Substitutions in a nanobody directed at a bacterial SnoaL-like domain protein

The site on this bacterial SnoaL-like domain protein poses a mixed chemical problem. Its helices present nonpolar side chains, while the adjoining loops expose backbone groups among charged, mostly acidic residues. A binder has to cover the nonpolar surface without burying polar groups that lack partners. All structures and binding outcomes described here come from computation, and none has been measured.

Target sequence: MDKTDANKALVADFVRDVLRGENPDKLPEYIAGEDYIQHNVDIADGLTGLTTAFAAMAEQGVAMVYDKVFKVLGQGNFVLVLGDGEFGGKPVAFYDLFRVADGKIAEHWDIIEEIPAESEWANTNGKL

Starting nanobody (VHH): EVQLVESGGGLVQAGGSLRLSCVASGISLKYGWLAWYRQPPGNERDWVATINVSRTRYADSVKGRFTVSRDNAKNTLYLQMNSLEPEDTATYYCWDFRYLIWGQGTLVTVSS

Computed backbone of the complex, before any changes:
Amino acid sequence: MDKTDANKALVADFVRDVLRGENPDKLPEYIAGEDYIQHNVDIADGLTGLTTAFAAMAEQGVAMVYDKVFKVLGQGNFVLVLGDGEFGGKPVAFYDLFRVADGKIAEHWDIIEEIPAESEWANTNGKL
Amino acid sequence: EVQLVESGGGLVQAGGSLRLSCVASGISLKYGWLAWYRQPPGNERDWVATINVSRTRYADSVKGRFTVSRDNAKNTLYLQMNSLEPEDTATYYCWDFRYLIWGQGTLVTVSS
């Protein structure tokens, strides 16, 4: 059975509640606990890997801020979210790919790329 | 040991104001991802507000009345609550995303 719409909704709710901070204590309800597989090379697997990475970033004075969701795209068990925010004080685009299994977010990949000043853009559309 | 301790709760009349504090020990709140929650008597805990660096988010029920802020020198998170209503009666908790920890709570009672 194709669960694309349910998986997109789950991931969109995770982004709203956790990444954007509109109910972040729900984090353990969304992800596959310590079986969560992480592909960001700076973050270890599992819930513990994620919270350890955020604690380490804060100790180094580096913050990740998720501001706006621009697109949520899905096919089967995979959901791609395009958004913007800040990373280390710089505006960035977030491309986050998630795999959903058994109603949980089971796996995550990302690309984080700085958004240059608008005066440098060749167009008026930007990266998102 | 990381701890969060809330204070500043009490009895206040409707229309009044209170400022809640959450003092952290064993952890710096600078650059922290922090939230306020509240649990009304006999009900589930509800999200109130979040602060991440300079970004703030508020539940619809408190927008325009509550303000979250942080004083890094005192390692303290604040919740300024204005125009209080009886529906704001609850135990208020602070929470830290990095360590998934809660404070013990501080009771706010708003009388009519």

Numbering is sequential along each chain and follows no antibody scheme. Residues belong to the binder unless marked as the target's.

1. The substitution A35->Y enlarges a CDR1 residue that only grazes target P24. It is predicted to impair binding severely. The variant cannot be placed reliably on the target, so its contacts are unknown, but a phenol ring may not fit where a methyl group sits. The starting design remains the running best.

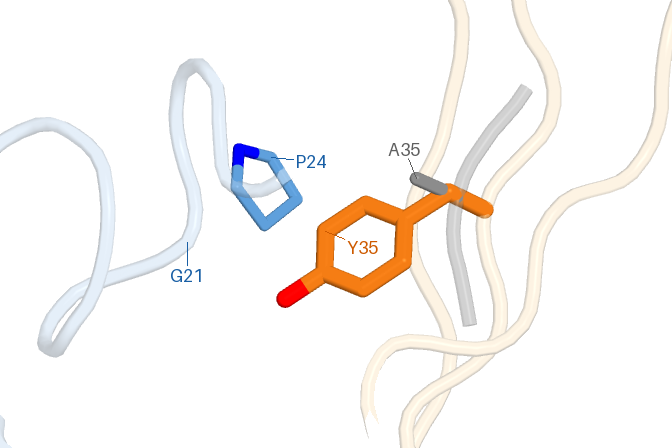
A35->Y beside target G21 and P24, with the old side chain in gray, the new one in orange and target residues in blue. In every panel, a dashed line is a polar contact in that particular model; the description keeps to bonds found in a majority of the models.

2. S54->D adds a negative charge at a CDR2 position with no persistent target contact. The prediction is enhanced binding. D54 makes no persistent contact either, and W33 loses its packing against target G21, so the contacts do not explain the gain. S54->D is carried forward.

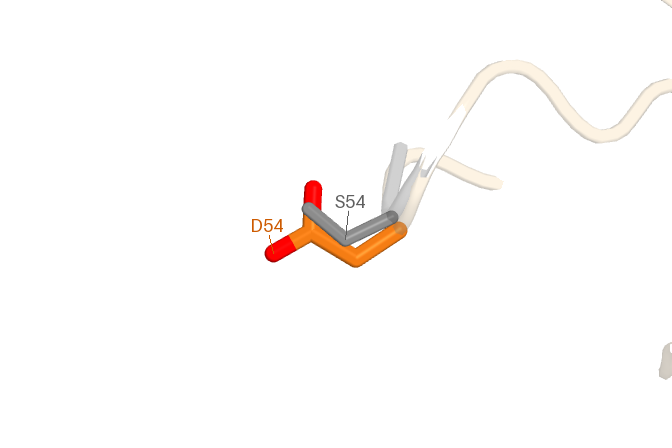
S54->D, with no target residue near enough to be drawn.

3. R98->Q removes the charge from a CDR3 residue lying against target F54, A55 and A58. It leaves the modelled hold on the target about as it was. Glutamine keeps these contacts, which suggests that this nonpolar patch uses the side chain's methylene groups and has little need of its charge. The running best retains R98.

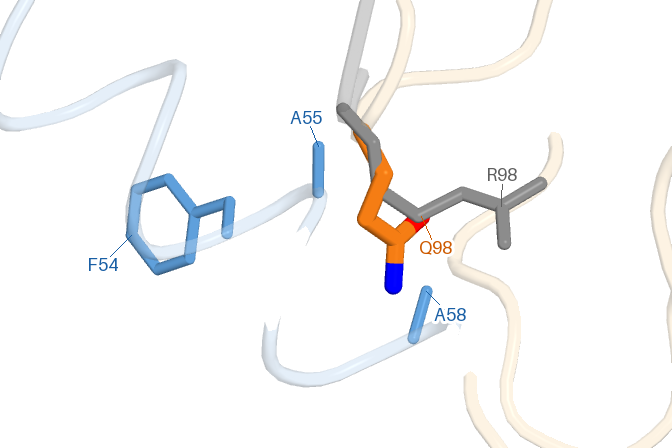
R98->Q with target F54, A55 and A58.

4. R55->Y replaces a CDR2 arginine that rests on target V65 and forms salt bridges with target D67 and E86. Binding holds roughly steady in the model. Tyrosine keeps the contact with target V65 and gives up the salt bridges, which may contribute little because water competes for the charges. The substitution is not retained.

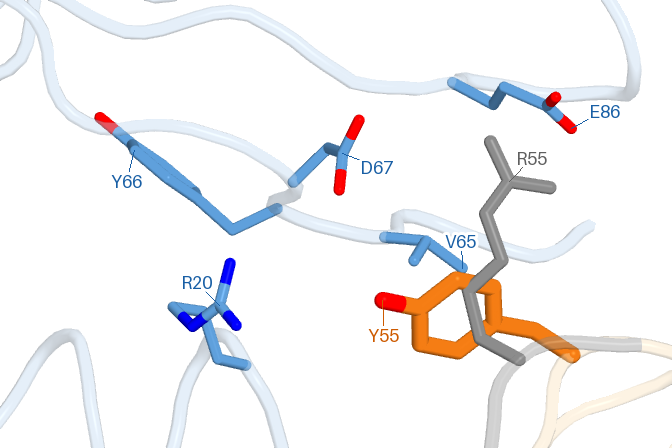
R55->Y with target R20, V65, Y66, D67 and E86.

5. Y31->V/Y99->L exchanges two tyrosines for aliphatic residues. Y31 in CDR1 touches target G61, and Y99 in CDR3 touches target A55. With both substitutions, the complex is expected to be less stable. V31 still meets target G61, whereas L99 only brushes target A55. Broad rings may cover these small residues better, although the two effects cannot be separated. Both tyrosines stay.

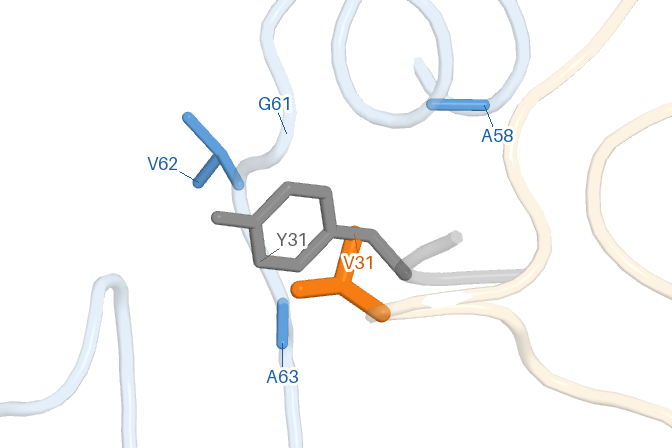
Y31->V with target A58, G61, V62 and A63.

6. W95->F shrinks a CDR3 ring that lies against target P24 and D25. The mutant's predicted binding is greatly diminished. F95 reaches only target P24, and W33 loses target V18. Framework Y37 trades its hydrogen bonds to target N23 and the target D25 backbone for one to the target G21 backbone and contact with target P24, while R45 gains a salt bridge to target D25. The larger indole probably holds the surrounding interface in register. W95 is kept.

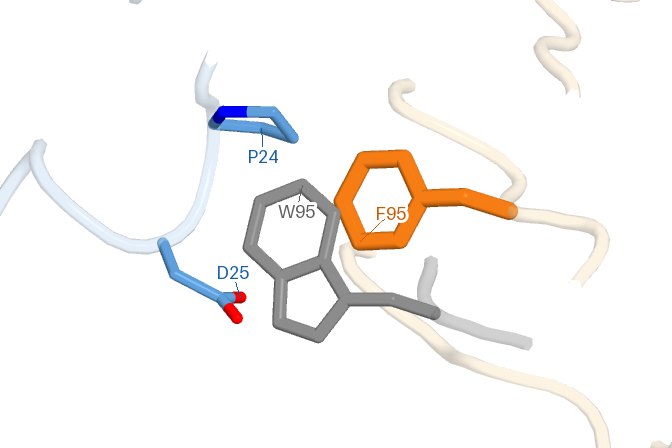
W95->F with target P24 and D25.

7. F97->W/R98->S alters neighbouring CDR3 residues. F97 contacts target V18, P24, L27 and F54, and R98 contacts target F54, A55 and A58. The pair is predicted to impair binding severely. W97 loses target P24 and S98 retains only target F54, although W33 regains target G21. The indole may be too bulky, the serine too short, or both. Neither is adopted.

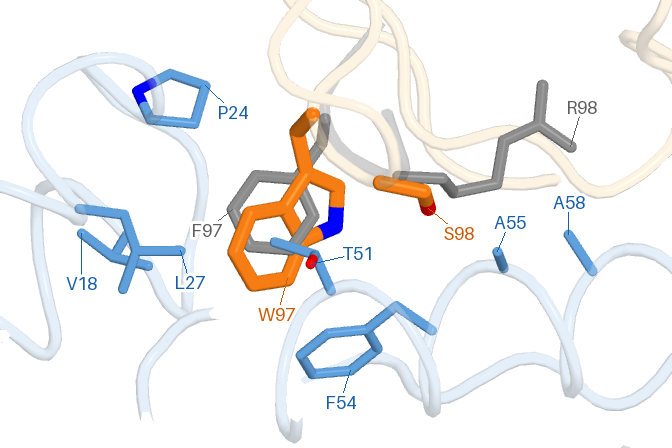
F97->W/R98->S with target V18, P24, L27, F54, A55 and A58.

8. R57->Y/F97->Y puts tyrosine in both CDR2 and CDR3. R57 lies against target E22 and hydrogen-bonds to the backbone of target R20, close to that residue's like charge. F97 occupies the nonpolar patch around target V18 and F54. The prediction is greatly reduced binding, with no dependable bound arrangement. Burying a hydroxyl at 97 or losing arginine at 57 could each be costly, and this round cannot distinguish them. The running best is unchanged.

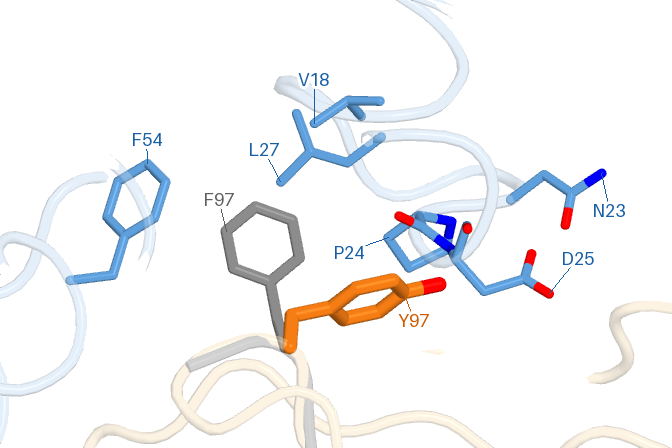
F97->Y laid onto the earlier design's pose, with target V18, N23, P24, D25, L27 and F54.

9. V53->R/F97->G replaces a CDR2 valine touching target V65 and removes the ring that meets target V18, P24, L27 and F54. The pair leaves the modelled hold much looser, and new contacts cannot be assigned. Glycine may leave a cavity and loosen CDR3, while arginine may sit poorly against a nonpolar neighbour. Neither effect is isolated, and both substitutions are discarded.

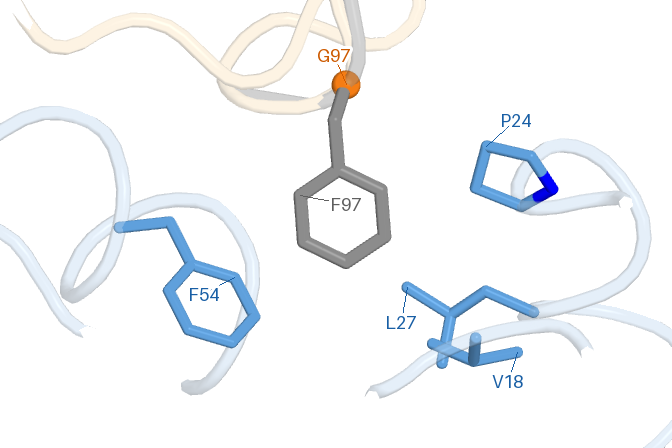
F97->G laid onto the earlier design's pose, with target V18, P24, L27 and F54.

10. R57->E reverses the charge of the residue that contacts target E22 and the target R20 backbone. Binding drops sharply in the model, which yields no trustworthy complex. Any relief of repulsion from target R20 is probably outweighed, because glutamate cannot donate a side-chain hydrogen bond and brings negative charge toward target E22 and D67. R57 stays.

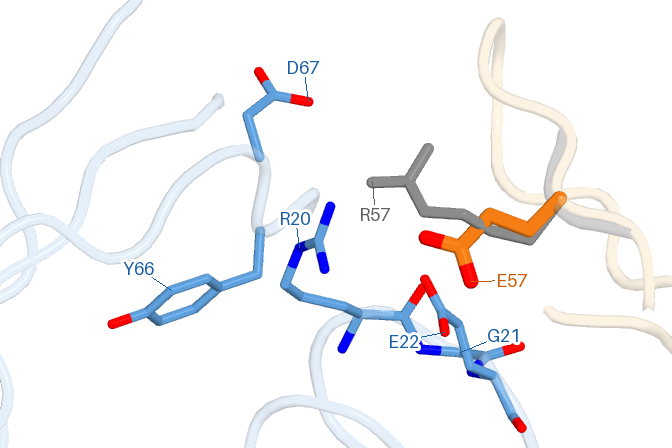
R57->E laid onto the earlier design's pose, with target R20, G21, E22, Y66 and D67.

11. N52->D changes a CDR2 amide that hydrogen-bonds to the backbone of target M64. With this substitution, the complex is expected to be far less stable, and its geometry is uncertain. The two side chains have nearly the same shape, so the likely cause is the replacement of a hydrogen-bond donor by a charged acceptor against the backbone. N52 is kept.

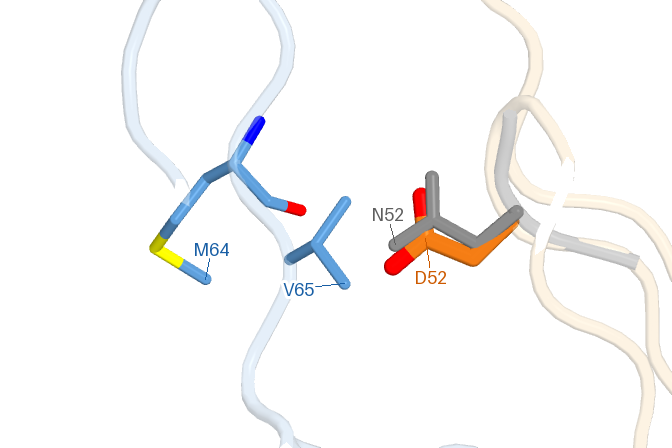
N52->D laid onto the earlier design's pose, with target M64 and V65.

12. R57->Y, now alone, replaces the arginine beside target R20 and E22. The mutant's predicted binding is greatly diminished, and no reliable placement emerges. A rigid, neutral ring probably cannot reproduce arginine's polar contacts. This substitution could suffice to explain round 8, so the effect of F97->Y remains unknown. The running best stands.

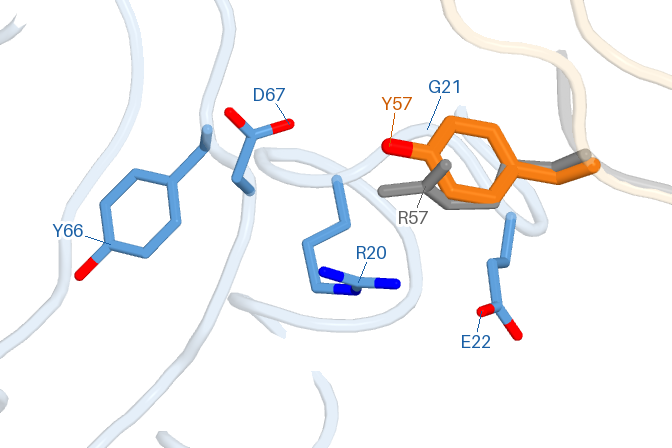
R57->Y with target R20, G21, E22, Y66 and D67.

13. T50->I alters a CDR2 residue that both rests on target G21 and hydrogen-bonds to its backbone. It is predicted to impair binding severely, leaving the binder's position unresolved. Isoleucine keeps the branching but adds bulk and lacks the hydroxyl, so it may crowd the target loop and leave a backbone group unpaired. T50 is retained.

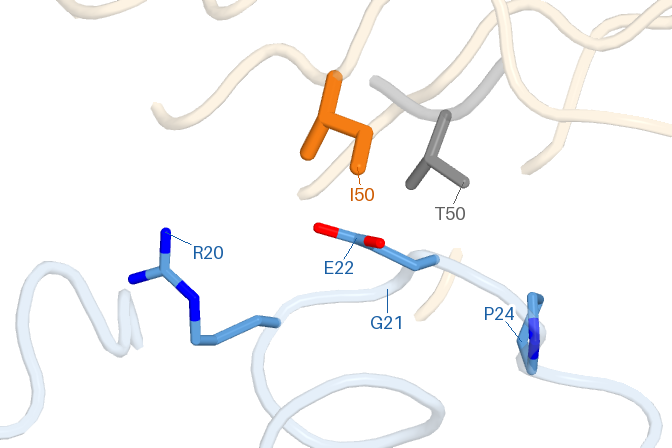
T50->I with target R20, G21, E22 and P24.

14. V53->T/L100->F changes the CDR2 valine on target V65 and a CDR3 leucine on target T51. The prediction is reduced binding. T53 shifts to target A63, F100 touches target D25, L27, P28 and T51, and framework W47 gains a hydrogen bond to the target G21 backbone. These broader contacts do not explain the loss, which cannot be assigned to either substitution. Neither is carried forward.

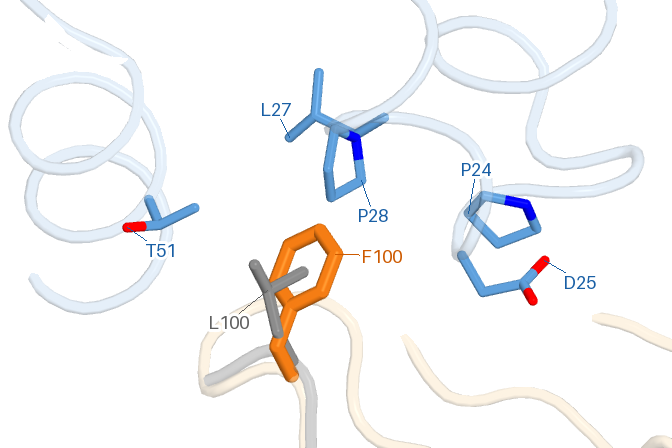
L100->F with target P24, D25, L27, P28 and T51.

15. R57->W puts an indole in place of the arginine contacting target E22 and the target R20 backbone. It leaves the modelled hold much looser, with no well-defined complex. Together with the glutamate and tyrosine results, this suggests that the position needs a flexible, positively charged hydrogen-bond donor, for which bulk is no substitute. R57 stays.

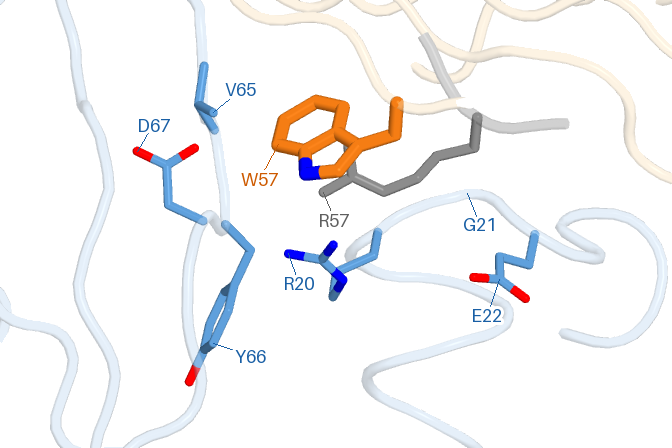
R57->W with target R20, G21, E22, V65, Y66 and D67.

16. W95->R introduces a positive charge where the CDR3 indole covers target P24 and D25. Binding drops sharply in the model, and no contacts can be read with confidence. Arginine could in principle pair with target D25, but this result and round 6 both point to a need for a broad aromatic face. W95 is kept.

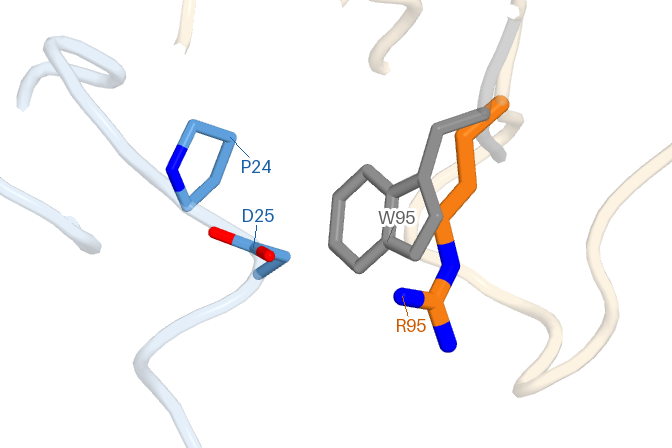
W95->R laid onto the earlier design's pose, with target P24 and D25.

17. F97->L places a smaller nonpolar residue where the ring meets target V18, P24, L27 and F54. With this substitution, the complex is expected to be more stable. L97 retains only target F54, so the contacts alone do not account for the gain. Leucine may fit with less strain while keeping the position hydrophobic. F97->L joins S54->D in the running best.

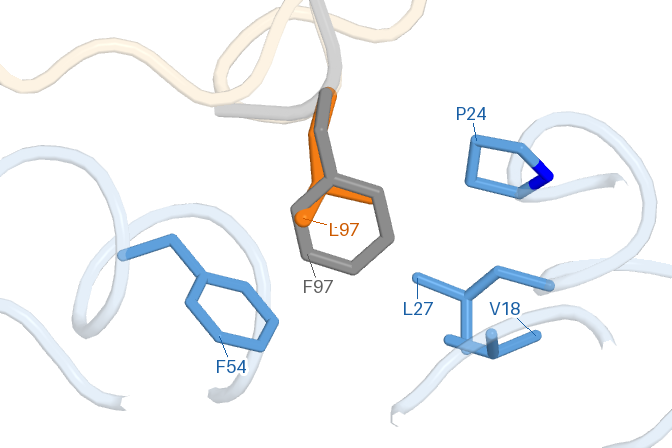
F97->L with target V18, P24, L27 and F54.

18. G32->A/W33->M changes adjacent CDR1 residues. G32 has no persistent target contact, while W33 touches target V18, L19, G21, F54 and M64. The mutant's predicted binding is greatly enhanced. A32 likewise makes no lasting contact, and M33 lies against target G21 and P24. V53 moves from target A63 to target V65, Y99 gains target A55, and R57 loses a hydrogen bond to the target Y66 backbone. Flexible methionine may let the binder settle more easily, and alanine may stiffen the loop, but neither is tested alone. Both are carried forward.

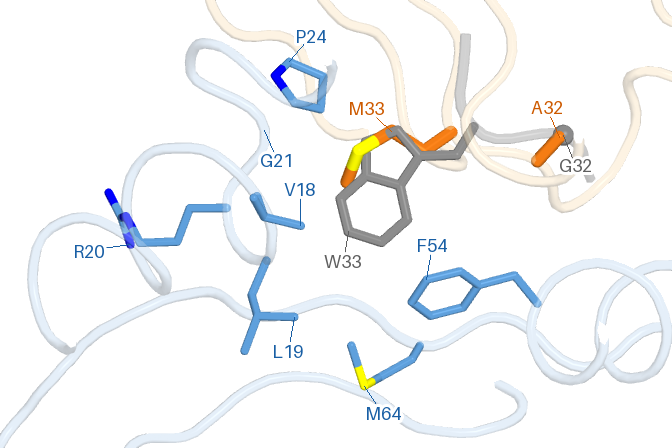
G32->A/W33->M with target V18, L19, R20, G21, P24, F54 and M64.

The best design overall carries G32->A/W33->M/S54->D/F97->L. It is predicted to bind far better than the starting nanobody, and its interface is modelled with confidence.

Final sequence: EVQLVESGGGLVQAGGSLRLSCVASGISLKYAMLAWYRQPPGNERDWVATINVDRTRYADSVKGRFTVSRDNAKNTLYLQMNSLEPEDTATYYCWDLRYLIWGQGTLVTVSS

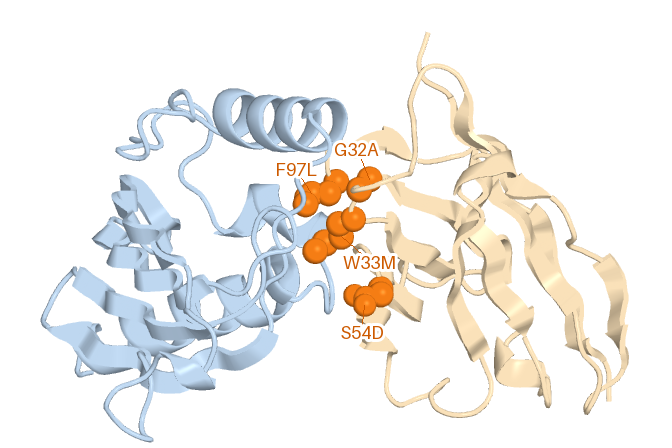
The whole final complex, with the target in pale blue, the binder in pale orange and the side chains that differ from the start as orange spheres.

For this target, the predictions favor hydrogen-bond donors in CDR2: a small hydroxyl at T50 for the target G21 backbone, an amide at N52 for the target M64 backbone, and arginine at 57, which forms a salt bridge with target E22 in the final model. They also favor a full indole at W95 over target P24 and D25. Framework Y37, W47 and W102 engage the same stretch of the target, from E22 to D25, although none is varied here.

Against the nonpolar surface, the predictions favor medium-sized hydrophobic side chains, with leucine at 97 and methionine at 33, the latter accompanied by alanine at 32. Aspartate is preferred to serine at 54 without an evident contact, while 55 tolerates tyrosine and 98 tolerates glutamine. The predictions disfavor a large ring at 35, isoleucine at 50, acids at 52 or 57, aromatics at 57, and phenylalanine or arginine at 95. They support keeping Y31, V53, Y99 and L100, though only through paired substitutions. Overall, they favor preserving the polar anchors and the indole at 95 over enlarging side chains to touch more of the target.